The target is halocyanin from Halorubrum sp. DM2.

Target sequence: MDDLETLPADDYPLVGRWLDTDEVGGADDTFNGTIVDARGLDNPEITVGAEGNGGPVAFDPSAVIISPETVVKWVWTAHGHHNVVSDPNAQLGESNRAFSSGEIVERENNLHTEVFDEAGTVLYQCEPHLDLGMKGALVVDSQA

Starting binder: MKKYKLRLRNINGNETVQILDENGKPLIIVRLLEEEGKFLVVLNPDVTFLTEEEFEEILSQLPEIGPDEEIEITEEEYEELVKLIEEIENR

The predicted pose of the binder on its target:
């Protein structure tokens, strides 16, 4: 993940609206206006409970673009109670796909996976830490 | 004397009580996650799960506020709330 290219989030305005504002929850202080390009990866990993937003309350990377049919892995650190939830009703009324990792847990190397087939933007959050800015976004690219 | 803000917000059907510092940083968040049936408090960043009775106990320490209302609370009120949350965590 550390050597991946980035692209500006400008072409995906829902990403910035979700991450870079306090319209719903807090703004995510780890978001820098760019999307990590993971379209070349079989199984990109997103850290749950990375440092950000004043504590171990961030997703890293917070914004990622993937190819369709990519299996994405969320992997918990040892720090903080977290879940990963995409619920359009809680997220600007928008999310291309709803899902939930389930229980809010503090468990190192806990793993949640999802497969994304439909092009569009997926928004998600850690439910207890939404107000602190613990939010993430995935773009599923239409041009695999 | 430090000043703290108390806010009530409805975030997608989940009523959320927020306590903020003078700069708007969330310090305490009290929530019912209705679909999950979970009561919790966040003492930033630490999550404590609550029984319904503990949830009501925390809310009883707070002045009554209306939807989308924001009021000031004293440092003493804030400190008493923190003490209660820490006490609950240790039960």
């Amino acid at each position: 993940m550390d050597d991946l290219e980035t692209l500006p989030a400008d072409d995906y305005p829902l990403v910035g609206r979700w991450l870079d504002t306090d319209e719903v929850g807090g703004a995510d202080d780890t978001f820098n206006g760019t999307i990590v390009d993971a379209r070349g990866l079989d199984n990109p990993e997103i850290t749950v409970g990375a440092e950000g937003n004043g504590g171990p309350v961030a997703f890293d990377p917070s914004a990622v673009i993937i190819s369709p049919e990519t299996v994405v892995k969320w992997v918990w650190t040892a720090h903080g109670h977290h879940n990963v939830v995409s619920d359009p009703n809680a997220q600007l009324g928008e999310s291309n796909r709803a899902f939930s990792s389930g229980e809010i847990v503090e468990r190192e190397n806990n793993l949640h996976t999802e497969v994304f087939d439909e092009a569009g933007t997926v928004l998600y959050q850690c439910e207890p830490h939404l107000d602190l800015g613990m939010k993430g976004a995935l773009v599923v690219d239409s041009q695999a | 004397m430090k000043k703290y803000k108390l806010r009530l917000r409805n975030i997608n059907g989940n009523e959320t009580v927020q306590i903020l510092d003078e700069n708007g940083k969330p310090l305490i968040i009290v929530r019912l996650l209705e679909e999950e049936g979970k009561f919790l408090v966040v003492l930033n960043p630490d999550v404590t799960f609550l029984t319904e009775e503990e949830f009501e106990e925390i809310l009883s320490q707070l002045p009554e506020i209306g939807p989308d209302e924001e009021i000031e609370i004293t440092e003493e009120e804030y400190e008493e709330l923190v003490k209660l949350i820490e006490e609950i965590e240790n039960r």

Nothing here has been tested at the bench, so every structure and every effect on binding is a model's prediction.

## Design 1: Pro26 and Leu33

We begin with Pro26Gln and Leu33Met. The binder's loop proline rests against target Leu132, and its strand leucine against Glu127. The bottom line is far poorer predicted binding. No reliable bound arrangement emerges, so contacts cannot explain the loss, and we keep the starting binder.

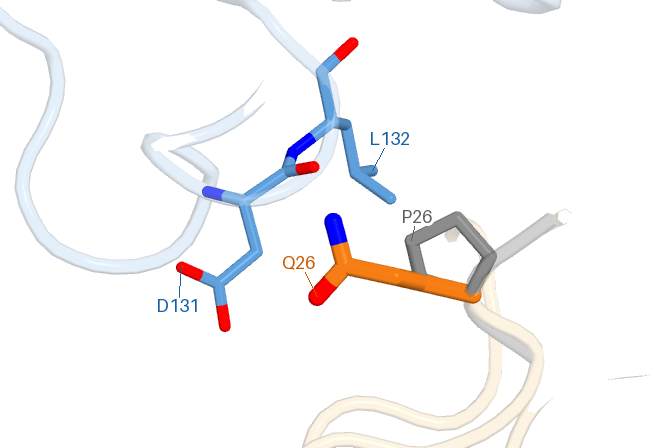
Pro26Gln, overlaid on the earlier pose near Asp131 and Leu132, with the old side chain gray, the new one orange and target residues blue. Here and below, any dashes link polar atoms that lie close in one sampled model; the text goes by what most predictions agree on, which may be fewer bonds.

## Design 2: Leu33 and Glu36

Next come Leu33Ile and Glu36His. Leu33 touches target Glu127, and loop residue Glu36 puts its negative charge near that same acid. With these introduced, predicted affinity rises, giving a new running best. Ile33 keeps the contact, while His36 hydrogen-bonds to Glu127 and meets Gly102. Relieving repulsion plausibly helps, although binder Glu35 now sits near Glu127.

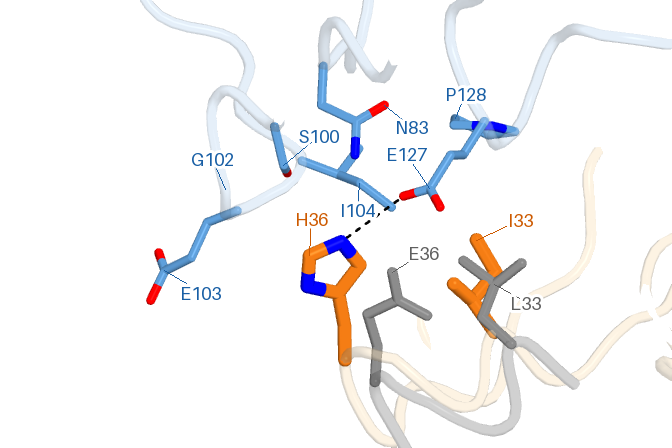
Glu36His and Leu33Ile by target Gly102 and Glu127.

## Design 3: Arg9, Ile11 and Phe49

Consider Arg9Lys, Ile11Leu and Phe49Leu. Arg9 grazes target Glu23 and Gly25, Ile11 grazes Leu130 and Asp131, and Phe49 lies against His81 and Ile104. If the binder takes these changes, the complex is predicted to form less readily. Lys9 and Leu11 make only glancing contacts, and Leu49 has no lasting partner. Lost packing may contribute, but no change is isolated.

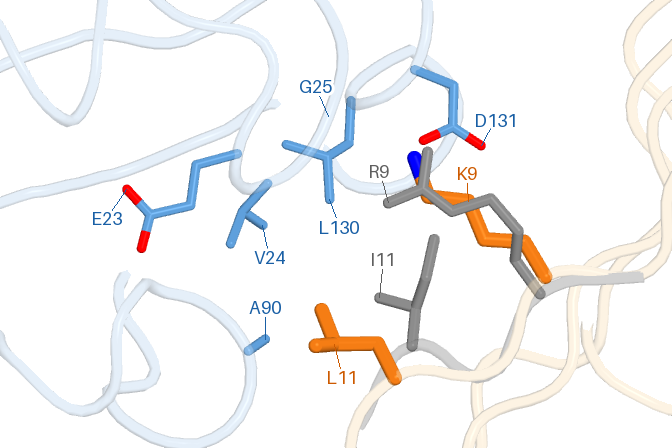
Ile11Leu and Arg9Lys near target Val24, Gly25, Leu130 and Asp131.

## Design 4: Thr16, Arg31 and Pro45

Now we try Thr16Asn, Arg31Asn and Pro45Arg. Thr16 brushes target Asp131, Arg31 hydrogen-bonds to Glu127's backbone, and Pro45's backbone bonds to His129. The upshot is essentially unchanged predicted binding, so the running best stays. Asn16 bonds to Asp131, and Arg45 adds Gly54, Val57 and Leu132. Asn31 disengages and packing fades elsewhere, so gains and losses may cancel.

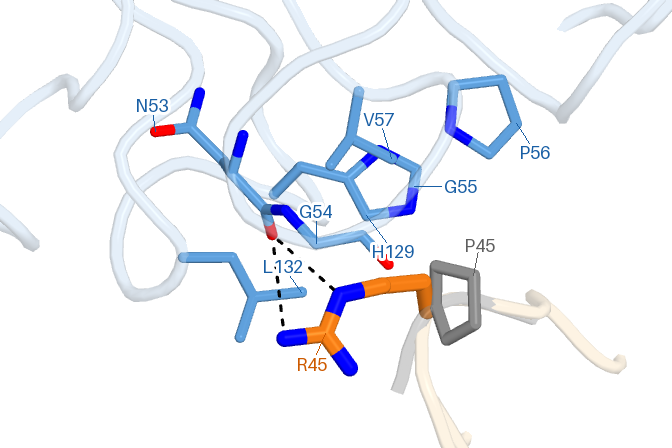
Pro45Arg among target Gly54, Val57, His129 and Leu132.

## Design 5: Ile11 and Asn12

Here the changes are Ile11Val and Asn12Leu. Ile11 skims target Leu130 and Asp131, while loop residue Asn12 touches Ala90. With both in place, modelled affinity rises, and we carry them forward. Val11 settles against Leu130, and Leu12 nestles among Val24, Ala90, Gln91, Gln125 and Leu130. Binder Arg31 also gains a salt bridge to Asp131. Covering this largely nonpolar patch probably drives the gain.

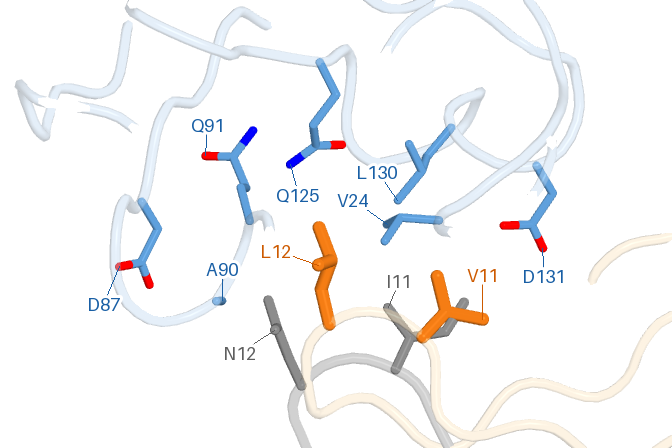
Asn12Leu and Ile11Val by target Val24, Ala90 and Leu130.

## Design 6: Leu12

Leu12Ile alters the binder residue sitting among target Val24, Ala90 and Leu130. With this change, the complex is expected to form less readily. Ile12 merely brushes Asn89, and Arg31's salt bridge disappears. The two side chains are equally large, so shape is the likely issue: isoleucine branches right beside the backbone.

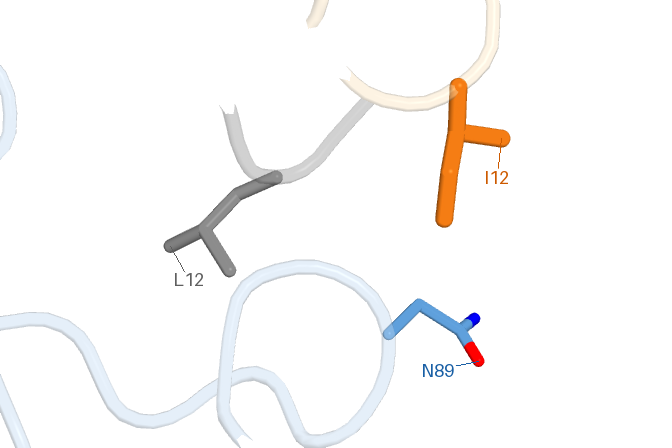
Leu12Ile near target Asn89, with the old binder overlaid on the new pose.

## Design 7: Glu35 and Val42

We pair Glu35Asp with Val42Leu. Glu35 lies near the like charge of target Glu127, and strand residue Val42 rests on Pro128. The net result is poorer predicted binding. Asp35 retains the repulsion, Leu42 shifts to His129 and Leu132, and binder Val47 loses His81. The larger leucine may disturb the fit around Pro128.

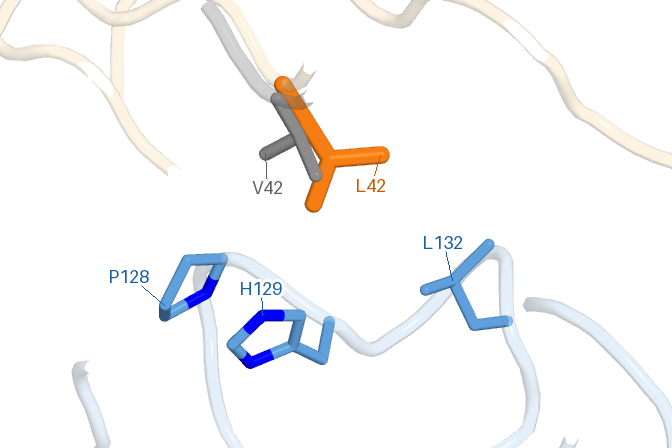
Val42Leu beside target Pro128, His129 and Leu132.

## Design 8: Arg31 and Thr51

Take Arg31Tyr and Thr51Leu. Arg31 links to target Glu127's backbone and Asp131's charge, while Thr51 has no regular partner. With these introduced, predicted affinity holds about steady, and neither is kept. Tyr31 bonds to the backbones of Glu127 and Pro128, and Leu51 stays unengaged. Binder Arg9 takes over the salt bridge to Asp131, perhaps compensating.

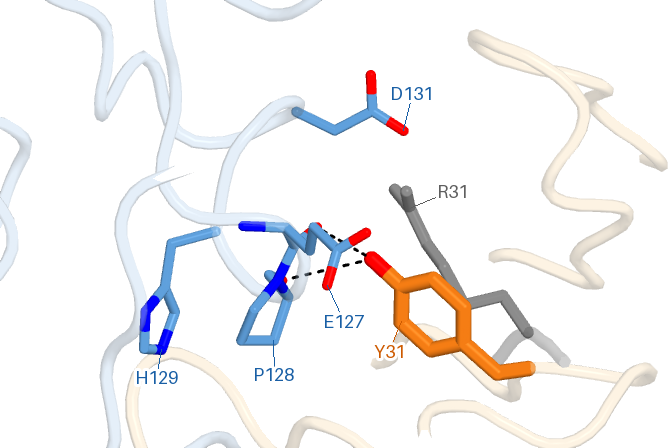
Arg31Tyr near target Glu127, Pro128 and Asp131.

## Design 9: Asn44

Asn44Ile replaces a binder loop residue that leans on target Leu132. If the binder takes this change, the complex is predicted to form far less readily. Ile44 still touches Leu132, so the contacts offer no explanation. Possibly the loop needs a backbone shape that asparagine adopts more easily.

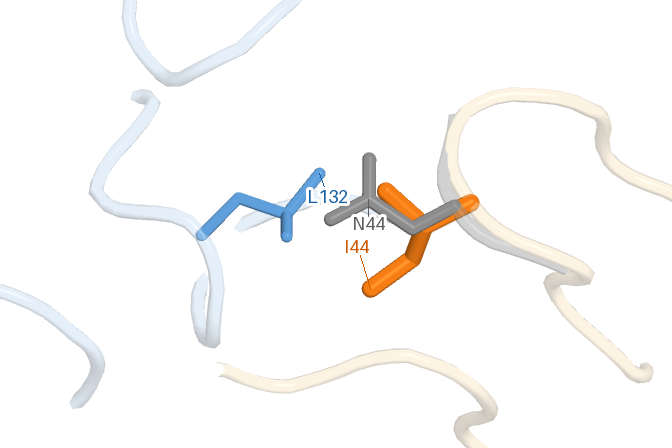
Asn44Ile next to target Leu132.

## Design 10: Ile33 and Pro45

Now come Ile33Leu and Pro45Gly. Ile33 touches target Glu127, and Pro45 bonds through its backbone to His129. The bottom line is weaker predicted binding. Both interactions survive, but binder Asn44 loses Leu132 as Ile29 picks it up. Glycine may loosen the loop, or leucine may suit the strand less well.

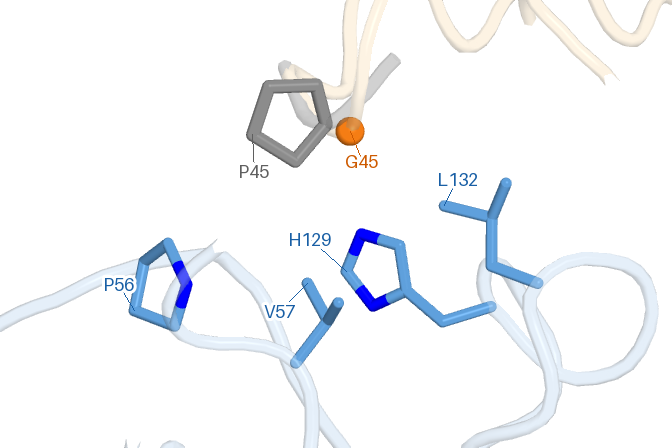
Pro45Gly near target Val57, His129 and Leu132.

## Design 11: Gln18, Arg31 and Leu40

We combine Gln18Met, Arg31Lys and Leu40Ala. Gln18 grazes target Asp131, Arg31 holds Glu127 and Asp131, and Leu40 skims Ile104 and Pro128. With these introduced, computed affinity rises, making this the running best. Met18 lies against Asp131, Lys31 preserves arginine's interactions, and Ala40 withdraws. Binder Ile33 now reaches Ile104, though Phe49 loses His81. Closer packing may explain the shared gain.

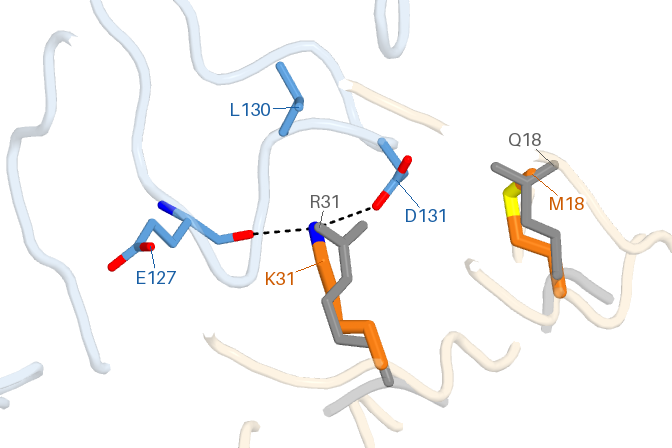
Arg31Lys and Gln18Met by target Glu127, Leu130 and Asp131.

## Design 12: Ile29, Glu35 and Pro45

Next are Ile29Gln, Glu35Gln and Pro45Gln. Ile29 covers target Asp131 and Leu132, Glu35 bonds to Ser100 near Glu127, and Pro45's backbone bonds to His129. With these changes, the complex is expected to form much less readily. Gln35 meets Val85 and Glu127, and Gln45 adds Val57, but both Gln29 and binder Asn44 lose Leu132. Uncovering that leucine may outweigh the additions.

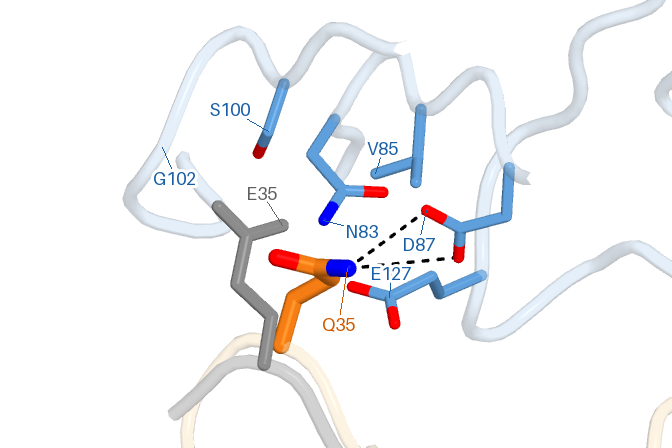
Glu35Gln among target Val85, Ser100 and Glu127.

## Design 13: Val11 and Asn44

Consider Val11Ala and Asn44Asp, at binder residues touching target Leu130 and Leu132, respectively. The upshot is poorer predicted binding. Ala11 only skims Gln91 and Leu130, while Asp44 keeps its contact, and binder Arg9 gains backbone partners at Asp22 and Glu23. Alanine may be too short, and aspartate may be unwelcome on this acidic target.

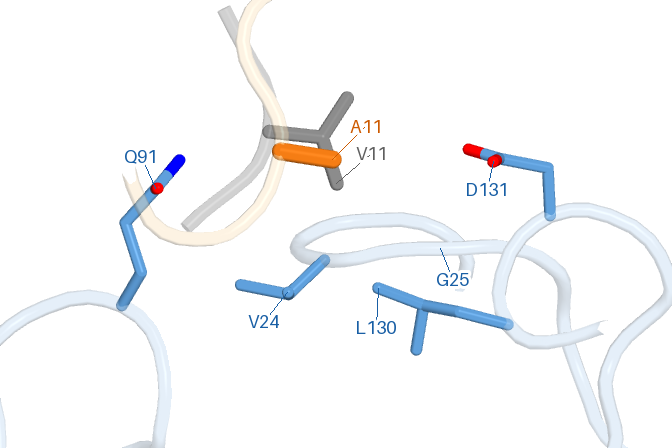
Val11Ala near target Gln91 and Leu130.

## Design 14: His36

His36Ser shrinks a binder residue that touches target Gly102 and Glu103 and bonds to Gly102's backbone. With serine introduced, predicted affinity rises, and we keep it. Ser36 itself has no lasting contact, but binder Glu34 gains a backbone bond to Glu127, Glu35 meets Gly102, and Val47 reaches Ile104, which Ile33 releases. A small, uncharged residue probably lets the neighboring loop settle.

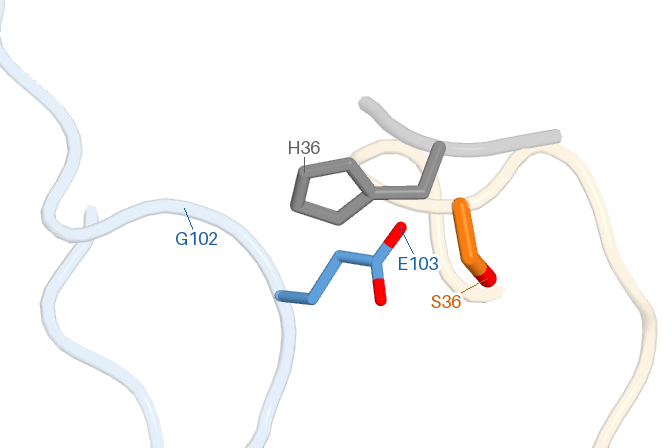
His36Ser by target Gly102 and Glu103.

## Design 15: Ile33, Glu34 and Val47

We try Ile33Phe, Glu34Pro and Val47Leu. Ile33 touches target Glu127 and Pro128, Glu34's backbone bonds to Glu127, and Val47 meets His81, Ile104 and Pro128. If the binder takes all three, the complex is predicted to form far less readily. Phe33 gains Ile104 as Leu47 loses it, and both Pro34 and binder Glu35 lose their backbone bonds to Glu127. Proline, lacking an amide hydrogen, is a plausible culprit, though it is not tested alone.

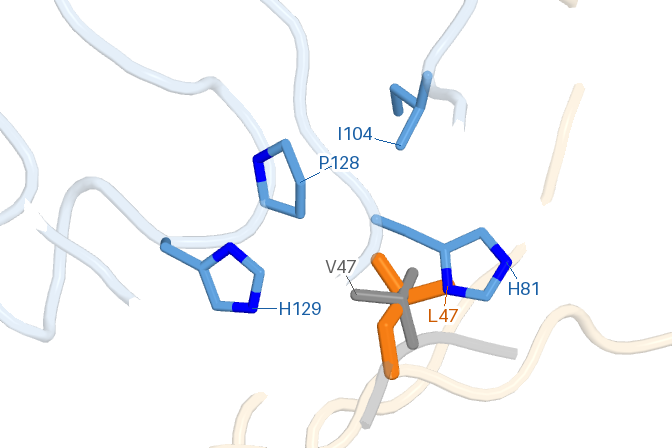
Val47Leu among target His81, Ile104 and Pro128.

## Design 16: Val42 and Asn44

Here Val42Leu joins Asn44Asp. Val42 rests on target Pro128, and Asn44 on Leu132. The bottom line is much poorer predicted binding. Leu42 moves to His129, Asp44 disengages, and binder Met18, Glu34 and Val47 also lose contacts. That spread suggests a shift in how the binder sits.

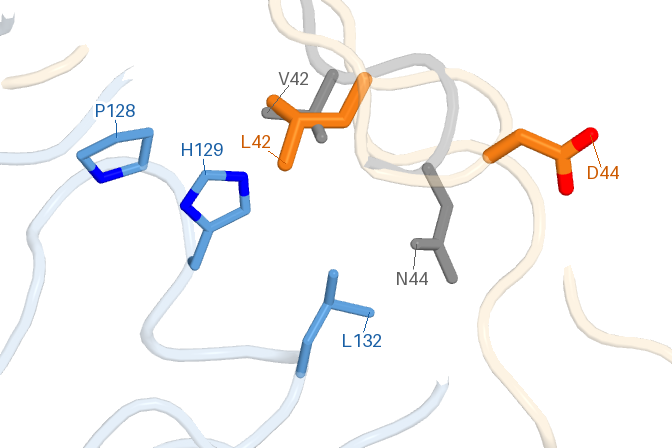
Val42Leu and Asn44Asp near target Pro128, His129 and Leu132.

## Design 17: Leu12, Glu34 and Phe49

Take Leu12Phe, Glu34Asn and Phe49Asp. Leu12 touches target Val24, Ala90 and Leu130, Glu34's backbone bonds to Glu127, and Phe49 meets Ile104. With these introduced, modelled affinity holds roughly steady, so the running best stays. Phe12 shifts to Asn89 and Ala90, Asn34 keeps the backbone bond, and Asp49 just brushes Ile104. New packing by binder Glu35 on Val85 and Ser100 may offset the losses.

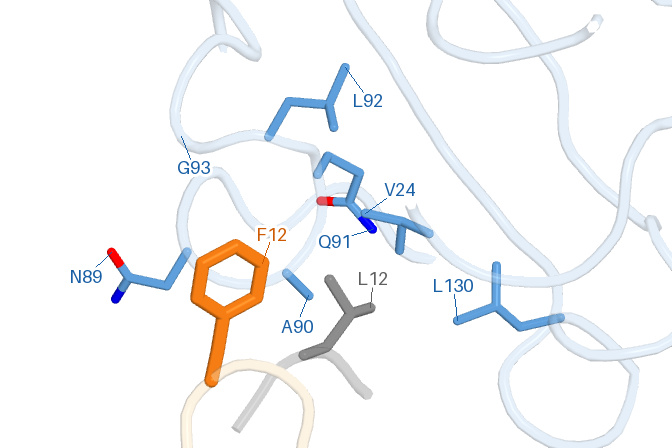
Leu12Phe near target Val24, Asn89, Ala90 and Leu130.

## The overall best

Design 14 comes out on top, with a confidently modelled interface and far better predicted binding than the start. It carries Ile11Val, Asn12Leu, Gln18Met, Arg31Lys, Leu33Ile, Glu36Ser and Leu40Ala.

Final binder: MKKYKLRLRNVLGNETVMILDENGKPLIIVKLIEESGKFAVVLNPDVTFLTEEEFEEILSQLPEIGPDEEIEITEEEYEELVKLIEEIENR

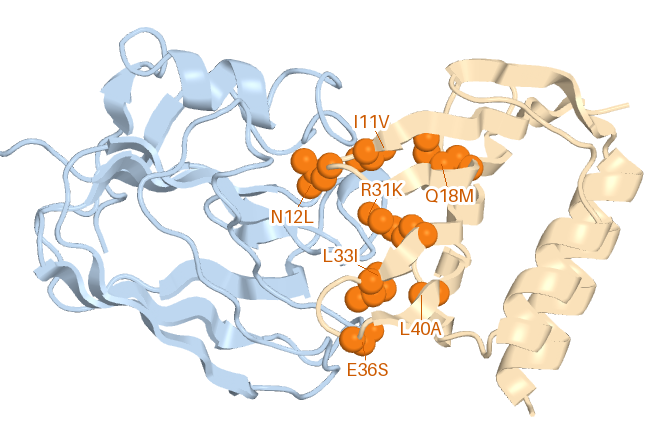
The final complex, with the target pale blue, the binder pale orange and side chains that differ from the start as orange spheres.

## What this target wants

The predictions favor a binder built around the target's stretch from Glu127 to Leu132. They favor nonpolar cover from binder Met18, Pro26 and Ile29 over Asp131 and Leu132, and from Ile33, Val42 and Val47 around Pro128. Leucine at binder position 12, alongside Val11, suits the patch formed by target Val24, Ala90 and Leu130.

On the polar side, they favor a positive residue such as binder Lys31 facing Asp131, and backbone hydrogen bonds from binder positions 34 and 35 to Glu127 and from Pro45 to His129. Binder position 36 does best small and uncharged, and position 44 as asparagine.

The clearest things to avoid are isoleucine at binder positions 12 and 44, each predicted to weaken binding on its own. Leucine at 42, aspartate at 44 and proline at 34 are also suspect, though each appears only alongside other changes.